Interviewer: A tyrosine on a loop, close to an aspartate, marks this site on a Roadblock/LAMTOR2 domain-containing protein from Gammaproteobacteria.

The target is: MSTTCQDEIRSILRLLKTSTQSDIIGACVVSTDGYLMASQMSTEIDGDRFSSMCASLLALARQMLTEVDIGEMQQVMVMGSNGISVLTYAGQNSVLALTTSPKAIQGRVLMESKRAAREIRRILEGDE

The starting minibinder, 64 residues long, is: MSKEEREEELRVQFKNAADALRNLGIEPDPDNPELLARIKKTAKKDFGYDDERVAKFVEYLRAQ

The predicted pose of the binder on its target:
């Protein structure tokens, strides 16, 4: 991934964090094989470990959807007592991961995730 | 990006992919035929690797 693409994606991630609409406290883009491509997460988080966890989670979630025959995976939401993490495909091999505070409204987080993921896809894969 | 930087990026990607396999309960041991089959399937279906990249990934795992 080029330095220009990386900077554009970081700007998108930074904008997501400064928005108060979805209460986003962390954002990153990871590859489906667990490579951290861009990050706006707390420096206390181990980015490589988190990225590998995202890859594993997506693989297992895809297997679950196949098992129950409900189609292709689009998003994964993991709800904790203190916030939400949402993973959204941002292209064929890339995933946008957002983490929120407990104040987040799920519908808004999902919608903002899809919108940001489409912008990131455009940067990574070009216009269609 | 230099050749050395591209090779290092690939090693980090493969290291993280191996960790992802471990998280899934798949020991990344390509000398075991059952595990090798599961490694290749996961790499293709979940990690998005084409056949060439699967071969390079398996080579990486054997070198560990």
């Amino acid at each position: 991934m080029s330095t220009t693409c990386q900077d554009e994606i970081r700007s998108i991630l930074r904008l997501l964090k400064t928005s108060t609409q979805s209460d986003i406290i962390g954002a990153c883009v990871v590859s489906t094989d667990g490579y951290l491509m861009a990050s706006q997460m707390s420096t206390e988080i181990d980015g490589d470990r988190f990225s590998s966890m995202c890859a594993s989670l997506l693989a297992l979630a895809r297997q679950m959807l196949t098992e129950v025959d409900i189609g292709e995976m689009q998003q994964v939401m993991v709800m904790g007592s203190n916030g939400i993490s949402v993973l959204t495909y941002a292209g064929q091999n890339s995933v946008l991961a957002l983490t929120t505070s407990p104040k987040a409204i799920q519908g808004r987080v999902l919608m903002e995730s899809k919108r940001a993921a489409r912008e990131i896809r455009r940067i990574l894969e070009g216009d269609e | 990006m230099s050749k050395e930087e591209r090779e290092e990026e690939l090693r980090v990607q493969f290291k993280n992919a191996a960790d992802a396999l471990r998280n899934l309960g798949i020991e990344p041991d390509p000398d075991n035929p059952e595990l090798l089959a599961r490694i290749k399937k996961t790499a293709k279906k979940d990690f998005g690797y084409d056949d060439e990249r699967v071969a390079k990934f398996v080579e990486y795992l054997r070198a560990q």

How do they meet?

Designer: The binder's first helix runs from that tyrosine, target Y35, to the target helix bearing S52 and S56. Its second helix and the following loop reach target R62 and D33. All structures and outcomes here are computed, so experiments might tell a different story.

Interviewer: Each variant builds on the incumbent, the best design so far, and only an improvement displaces it. Does L24→K compromise recognition of the target?

Designer: Yes, severely, in the prediction. Binder L24, on the first helix, rests against target S56 and A59, and with lysine no reliable binding arrangement emerges. A charge probably sits poorly against that alanine's methyl group.

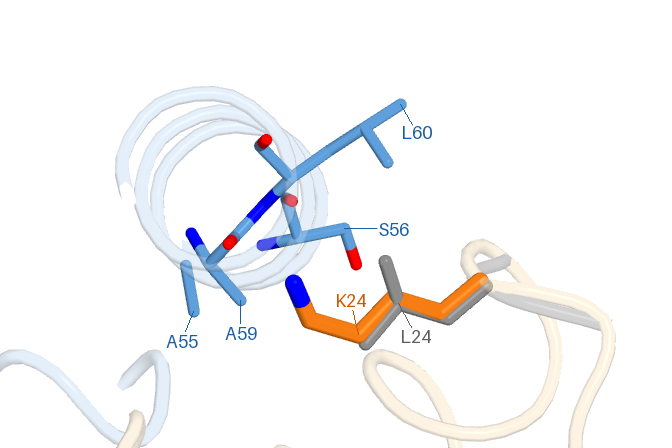
L24→K overlaid on the incumbent's pose near target S56 and A59, with the old side chain gray, the new one orange and target residues blue. These views use one predicted model apiece and draw its polar contacts as dashes; the discussion ignores those that don't recur across predictions.

Interviewer: Would the V12→H variant bind less well than the incumbent?

Designer: No, it is predicted to bind better, and it becomes the incumbent. On the first helix, valine touches only target Y35. Histidine keeps that contact and hydrogen-bonds to target D48, so its polar ring seems to suit both neighbors. Elsewhere, binder D46 gains a hydrogen bond to target Q63.

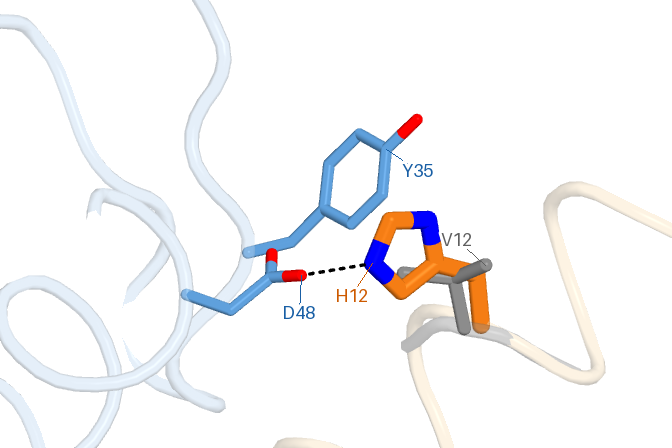
V12→H beside target Y35 and D48.

Interviewer: True or false: the H12→K variant binds less tightly than the incumbent.

Designer: True, its modelled binding is weaker. Lysine only grazes target Y35 and loses the bond to target D48. Positive charge alone is apparently no substitute for a well-placed ring.

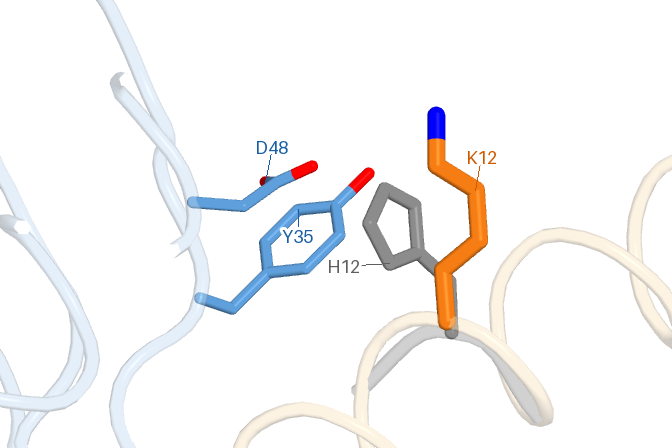
H12→K beside target Y35 and D48.

Interviewer: Before I put D46→W/Y49→K on the order sheet, does it hurt binding?

Designer: Yes, predicted binding suffers greatly, with no convincing complex. In the incumbent, D46 on the second helix forms a salt bridge with target R62, while Y49 in the loop hydrogen-bonds to target D33. Both side chains change together, so neither takes the blame alone.

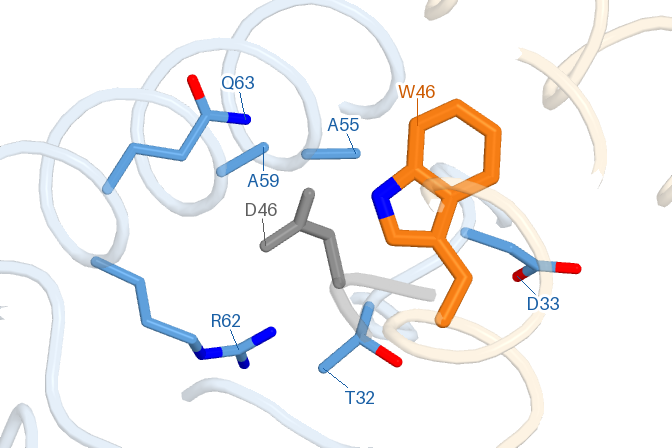
D46→W overlaid on the incumbent's pose near target A59, R62 and Q63.

Interviewer: Does Y49→R by itself compromise recognition?

Designer: Yes, predicted recognition falls sharply, and the binder's placement becomes uncertain. Arginine could in principle pair with target D33, but tyrosine both lies against that residue and donates a hydrogen bond to it. That geometry probably matters more than opposite charge.

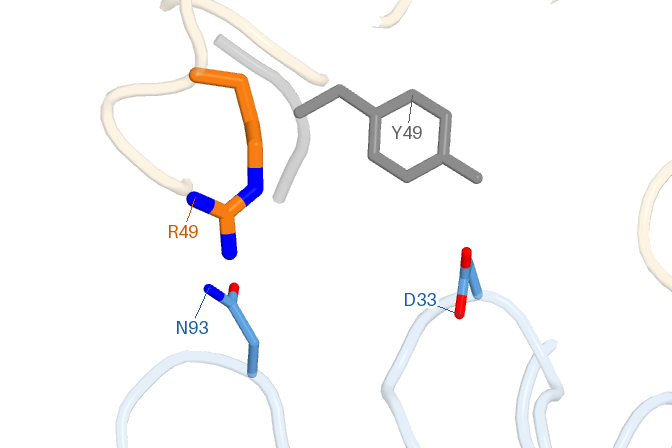
Y49→R overlaid on the incumbent's pose near target D33 and N93.

Interviewer: Would A20→R bind less well than the incumbent?

Designer: Yes, far less well by prediction, with no dependable docking. Binder A20 sits where the first helix comes close enough for its backbone to hydrogen-bond to target S56. There is probably no room for arginine.

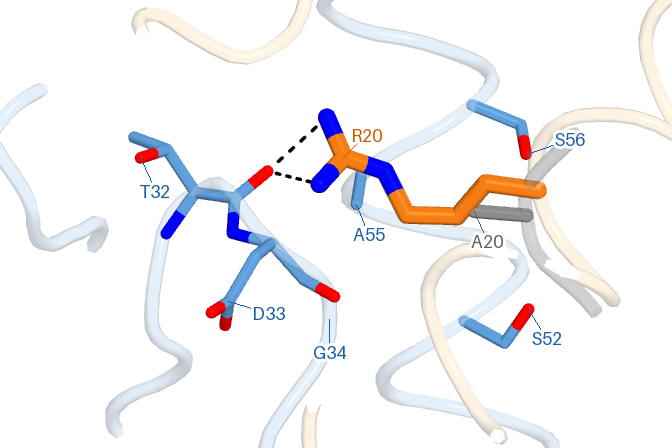
A20→R among target D33, S52, A55 and S56.

Interviewer: True or false: D46→V loosens binding.

Designer: True, and the computed loss is large, leaving no trustworthy complex. The binder's aspartate touches target A59 while engaging target R62 and Q63. Valine can supply neither the salt bridge nor the hydrogen bond, and its branching may also suit the helix poorly.

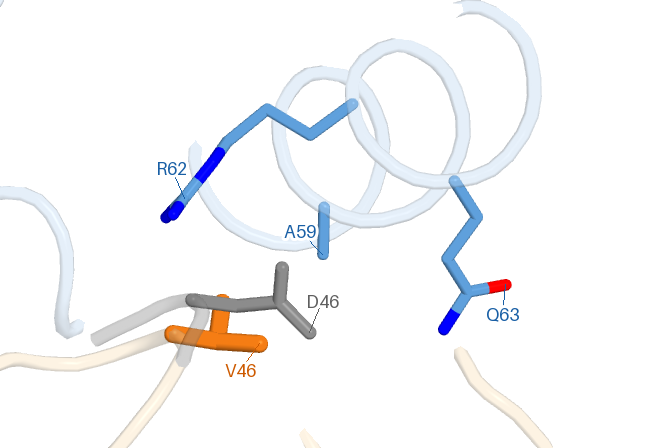
D46→V beside target A59, R62 and Q63.

Interviewer: Before I order F47→Y, does it hurt binding?

Designer: Yes, binding is expected to suffer. At the end of the binder's second helix, either residue leans on target D33 and bonds through its backbone to target T32. These unchanged contacts don't explain the cost of the added hydroxyl.

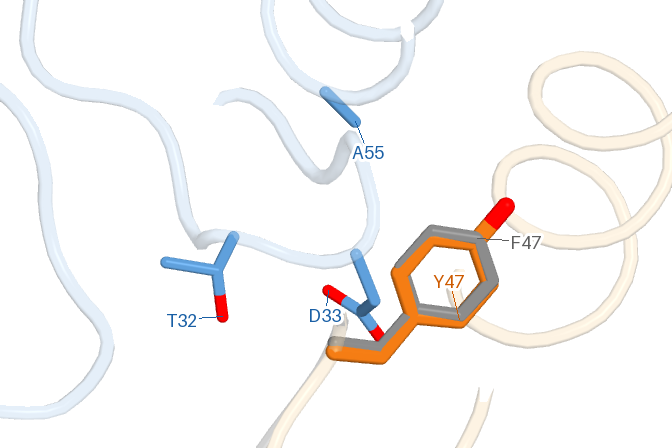
F47→Y near target T32, D33 and A55.

Interviewer: Does N23→Q compromise recognition?

Designer: Yes, predicted recognition weakens. On the first helix, asparagine hydrogen-bonds to target S56, and glutamine additionally reaches target S52 and M53. However, binder N16 and A20 lose their backbone bonds to target S52 and S56. The longer side chain may gain its contacts by unseating the helix.

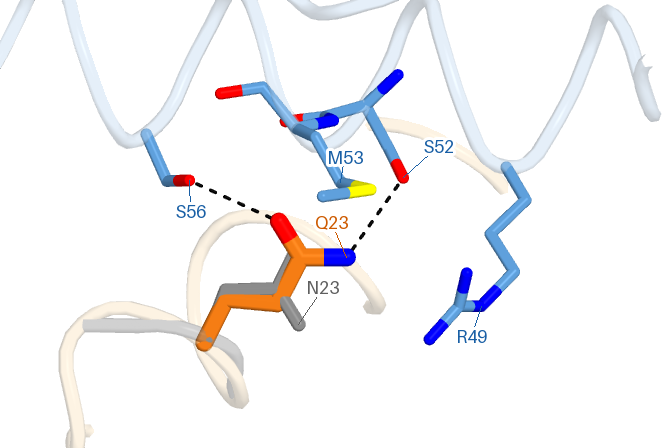
N23→Q near target S52, M53 and S56.

Interviewer: Would D19→N bind less well than the incumbent?

Designer: No, about as well in the prediction, so the incumbent keeps D19. Either residue merely brushes target S52 from the first helix, which suggests this charge contributes little.

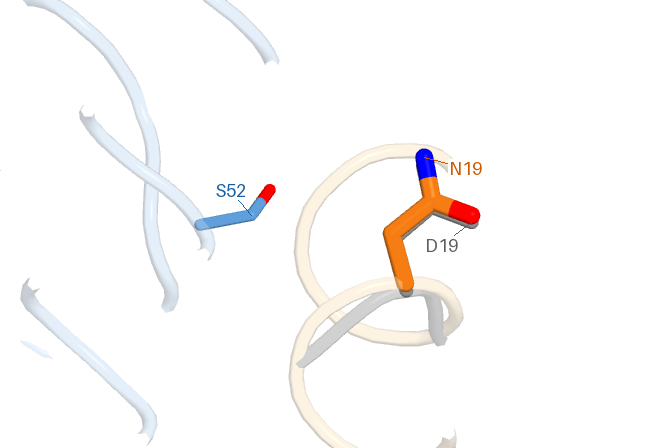
D19→N beside target S52.

Interviewer: True or false: D46→A/G48→S binds less tightly.

Designer: True, predicted binding drops. Alanine still touches target A59 but gives up target R62 and Q63. In the binder's loop, glycine skims target T32 and N93, whereas serine hydrogen-bonds to the backbone of target Q92. The lost polar contacts plausibly outweigh that gain, though neither replacement is isolated.

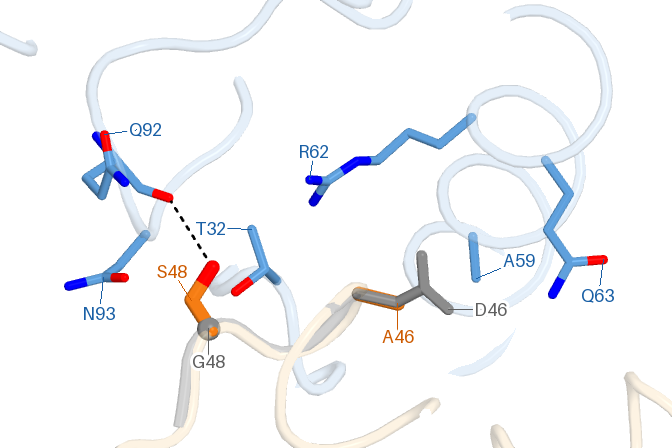
D46→A/G48→S with target A59, R62, Q63 and Q92.

Interviewer: If I order A20→Q, does binding suffer?

Designer: Yes, heavily, according to the prediction, and no clear bound arrangement remains. Glutamine is neutral yet fares like arginine, which points to bulk as the problem so near target S56.

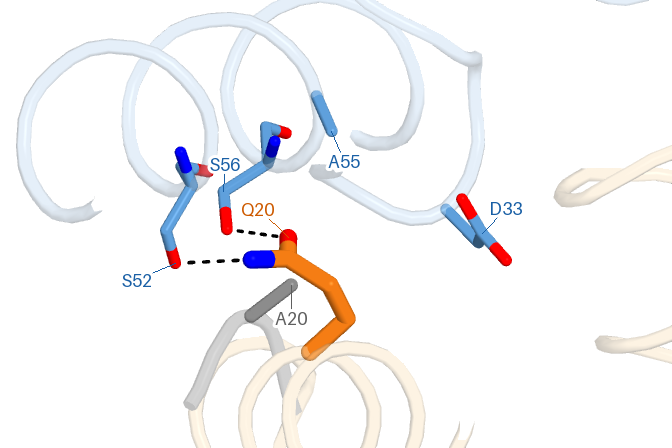
A20→Q among target D33, S52, A55 and S56.

Interviewer: Does A20→G/D46→L compromise recognition?

Designer: Yes, modelled recognition is badly compromised, with no reliable fit. Glycine may loosen the binder's helix beside target S56, and leucine cannot make aspartate's bonds to target R62 and Q63. Either replacement could be responsible.

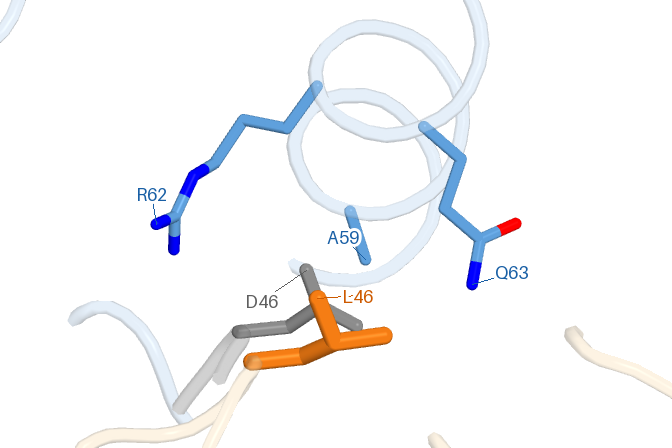
D46→L beside target A59, R62 and Q63.

Interviewer: Would N16→H/K45→W bind less well than the incumbent?

Designer: Yes, it is predicted to bind far less well, without a credible complex. Binder N16, on the first helix, hydrogen-bonds with target G34, D48 and S52, while binder K45, on the second, bonds through its backbone to target R62. A rigid ring might disrupt the asparagine's network, but tryptophan's share is unknown.

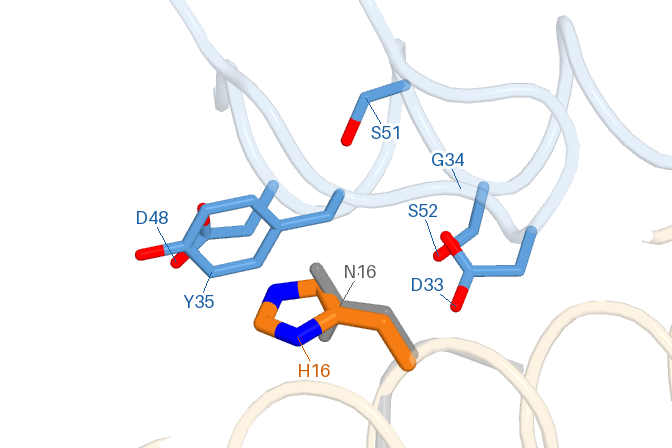
N16→H among target G34, Y35, D48 and S52.

Interviewer: True or false: N16→Q binds less tightly.

Designer: False; predicted binding tightens, and Q16 joins H12 in the incumbent. Glutamine hydrogen-bonds to the backbones of target G34 and D48 and adds contact with target Y35, probably thanks to its extra reach. Its own backbone no longer bonds to target S52, but binder N23 picks up that serine. Binder H12 sits less snugly against target D48 while keeping its hydrogen bond.

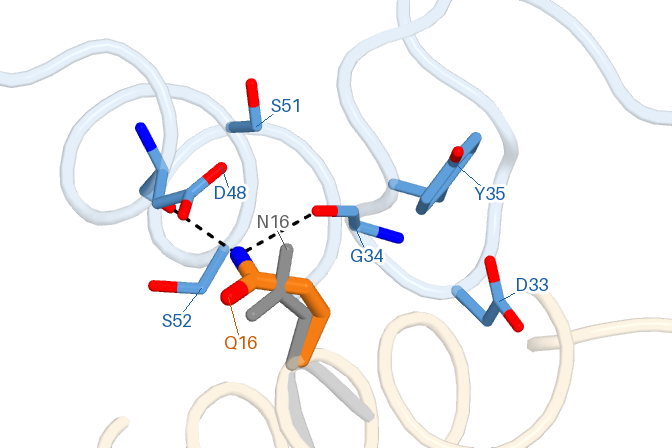
N16→Q among target G34, Y35, D48 and S52.

Interviewer: Before Q13→H/K45→D goes on the order sheet, does it hurt binding?

Designer: No, it is predicted to help, and both replacements carry forward. On the first helix, glutamine touches target Y35, while histidine also lies against target D33 and hydrogen-bonds to it. Binder D45 keeps the backbone bond to target R62, and its negative charge may suit that arginine better. The credit can't be divided between them.

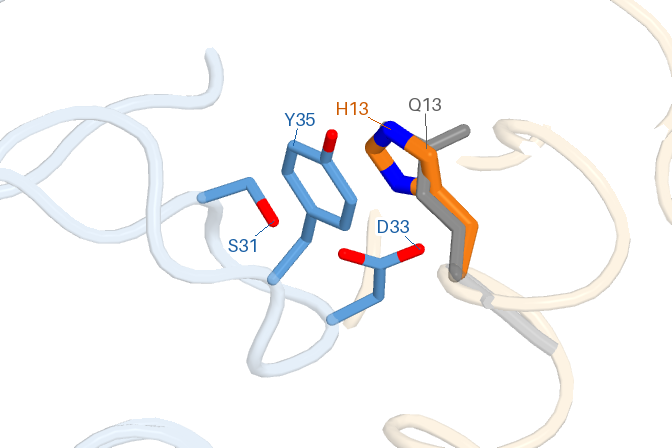
Q13→H near target S31, D33 and Y35.

Interviewer: Does H13→R compromise recognition?

Designer: No, predicted recognition is essentially unaffected, and the incumbent keeps H13. Arginine contacts the same target residues, D33 and Y35, with a salt bridge replacing the hydrogen bond. Either way of engaging the aspartate seems acceptable.

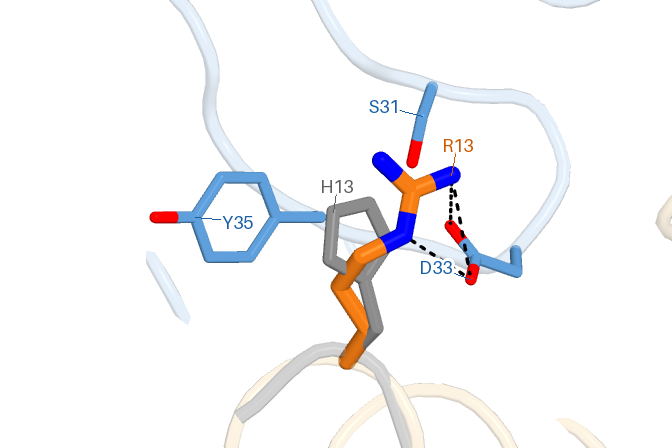
H13→R near target S31, D33 and Y35.

Interviewer: Would Q16→I bind less well than the incumbent?

Designer: Yes, far less well, as modelled. Isoleucine touches target G34, D48 and S52 but loses glutamine's hydrogen bonds and its contact with target Y35. The backbone bond between binder A17 and target D33 also disappears. Filling this space probably isn't enough when the target's backbone needs polar partners.

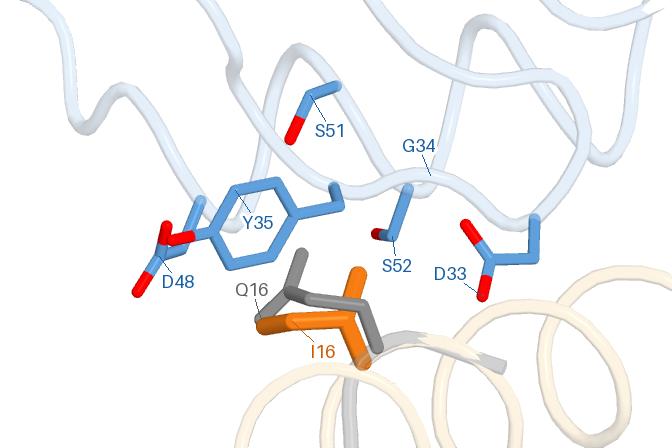
Q16→I among target D33, G34, Y35, D48 and S52.

Interviewer: True or false: H12→L binds less tightly.

Designer: True, by a wide predicted margin, and the binder has no well-defined placement. Leucine cannot reproduce histidine's hydrogen bond to target D48. Neither can the starting valine, which does dock, so leucine's shape beside target Y35 may also be at fault.

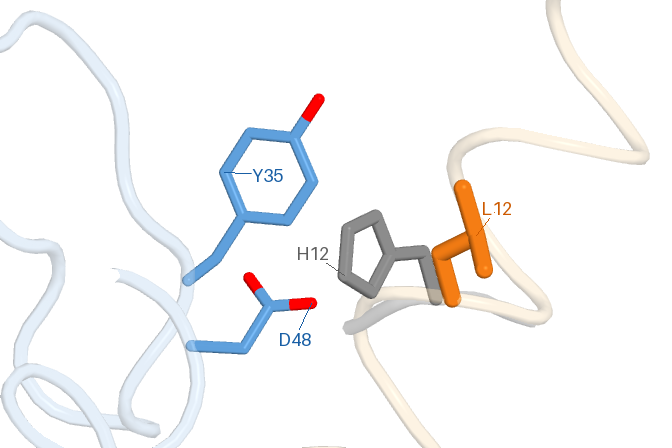
H12→L overlaid on the incumbent's pose near target Y35 and D48.

Interviewer: Which design ranks best overall?

Designer: The one carrying V12→H/Q13→H/N16→Q/K45→D. It is predicted to bind far better than the start, with a confidently modelled interface.

Its sequence is: MSKEEREEELRHHFKQAADALRNLGIEPDPDNPELLARIKKTAKDDFGYDDERVAKFVEYLRAQ

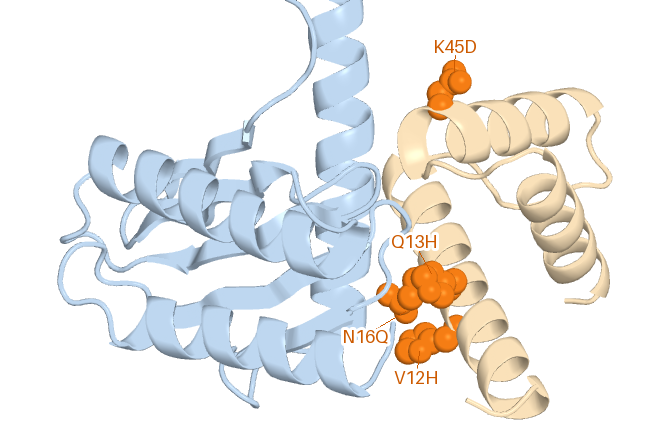
The final complex, with the target pale blue, the binder pale orange and the side chains that differ from the start as orange spheres.

Interviewer: So what does this target want from a binder?

Designer: Around target D33, Y35 and D48, the predictions favor side chains that both fit closely and hydrogen-bond: histidine at binder position 12, histidine or arginine at 13, and glutamine at 16. Facing target S56, they favor a small alanine at 20, asparagine at 23 and nonpolar leucine at 24. Farther along the binder, they favor aspartate at 46 for target R62 and Q63, then phenylalanine at 47 and tyrosine at 49 against target D33. Aspartate at 45 has support only as part of a pair.

In the binder, they disfavor bulk at 20, extra length at 23, lysine at 12 or 24, tyrosine at 47 and arginine at 49. They also weigh against trading the polar side chains at 12, 16 or 46 for purely hydrophobic ones.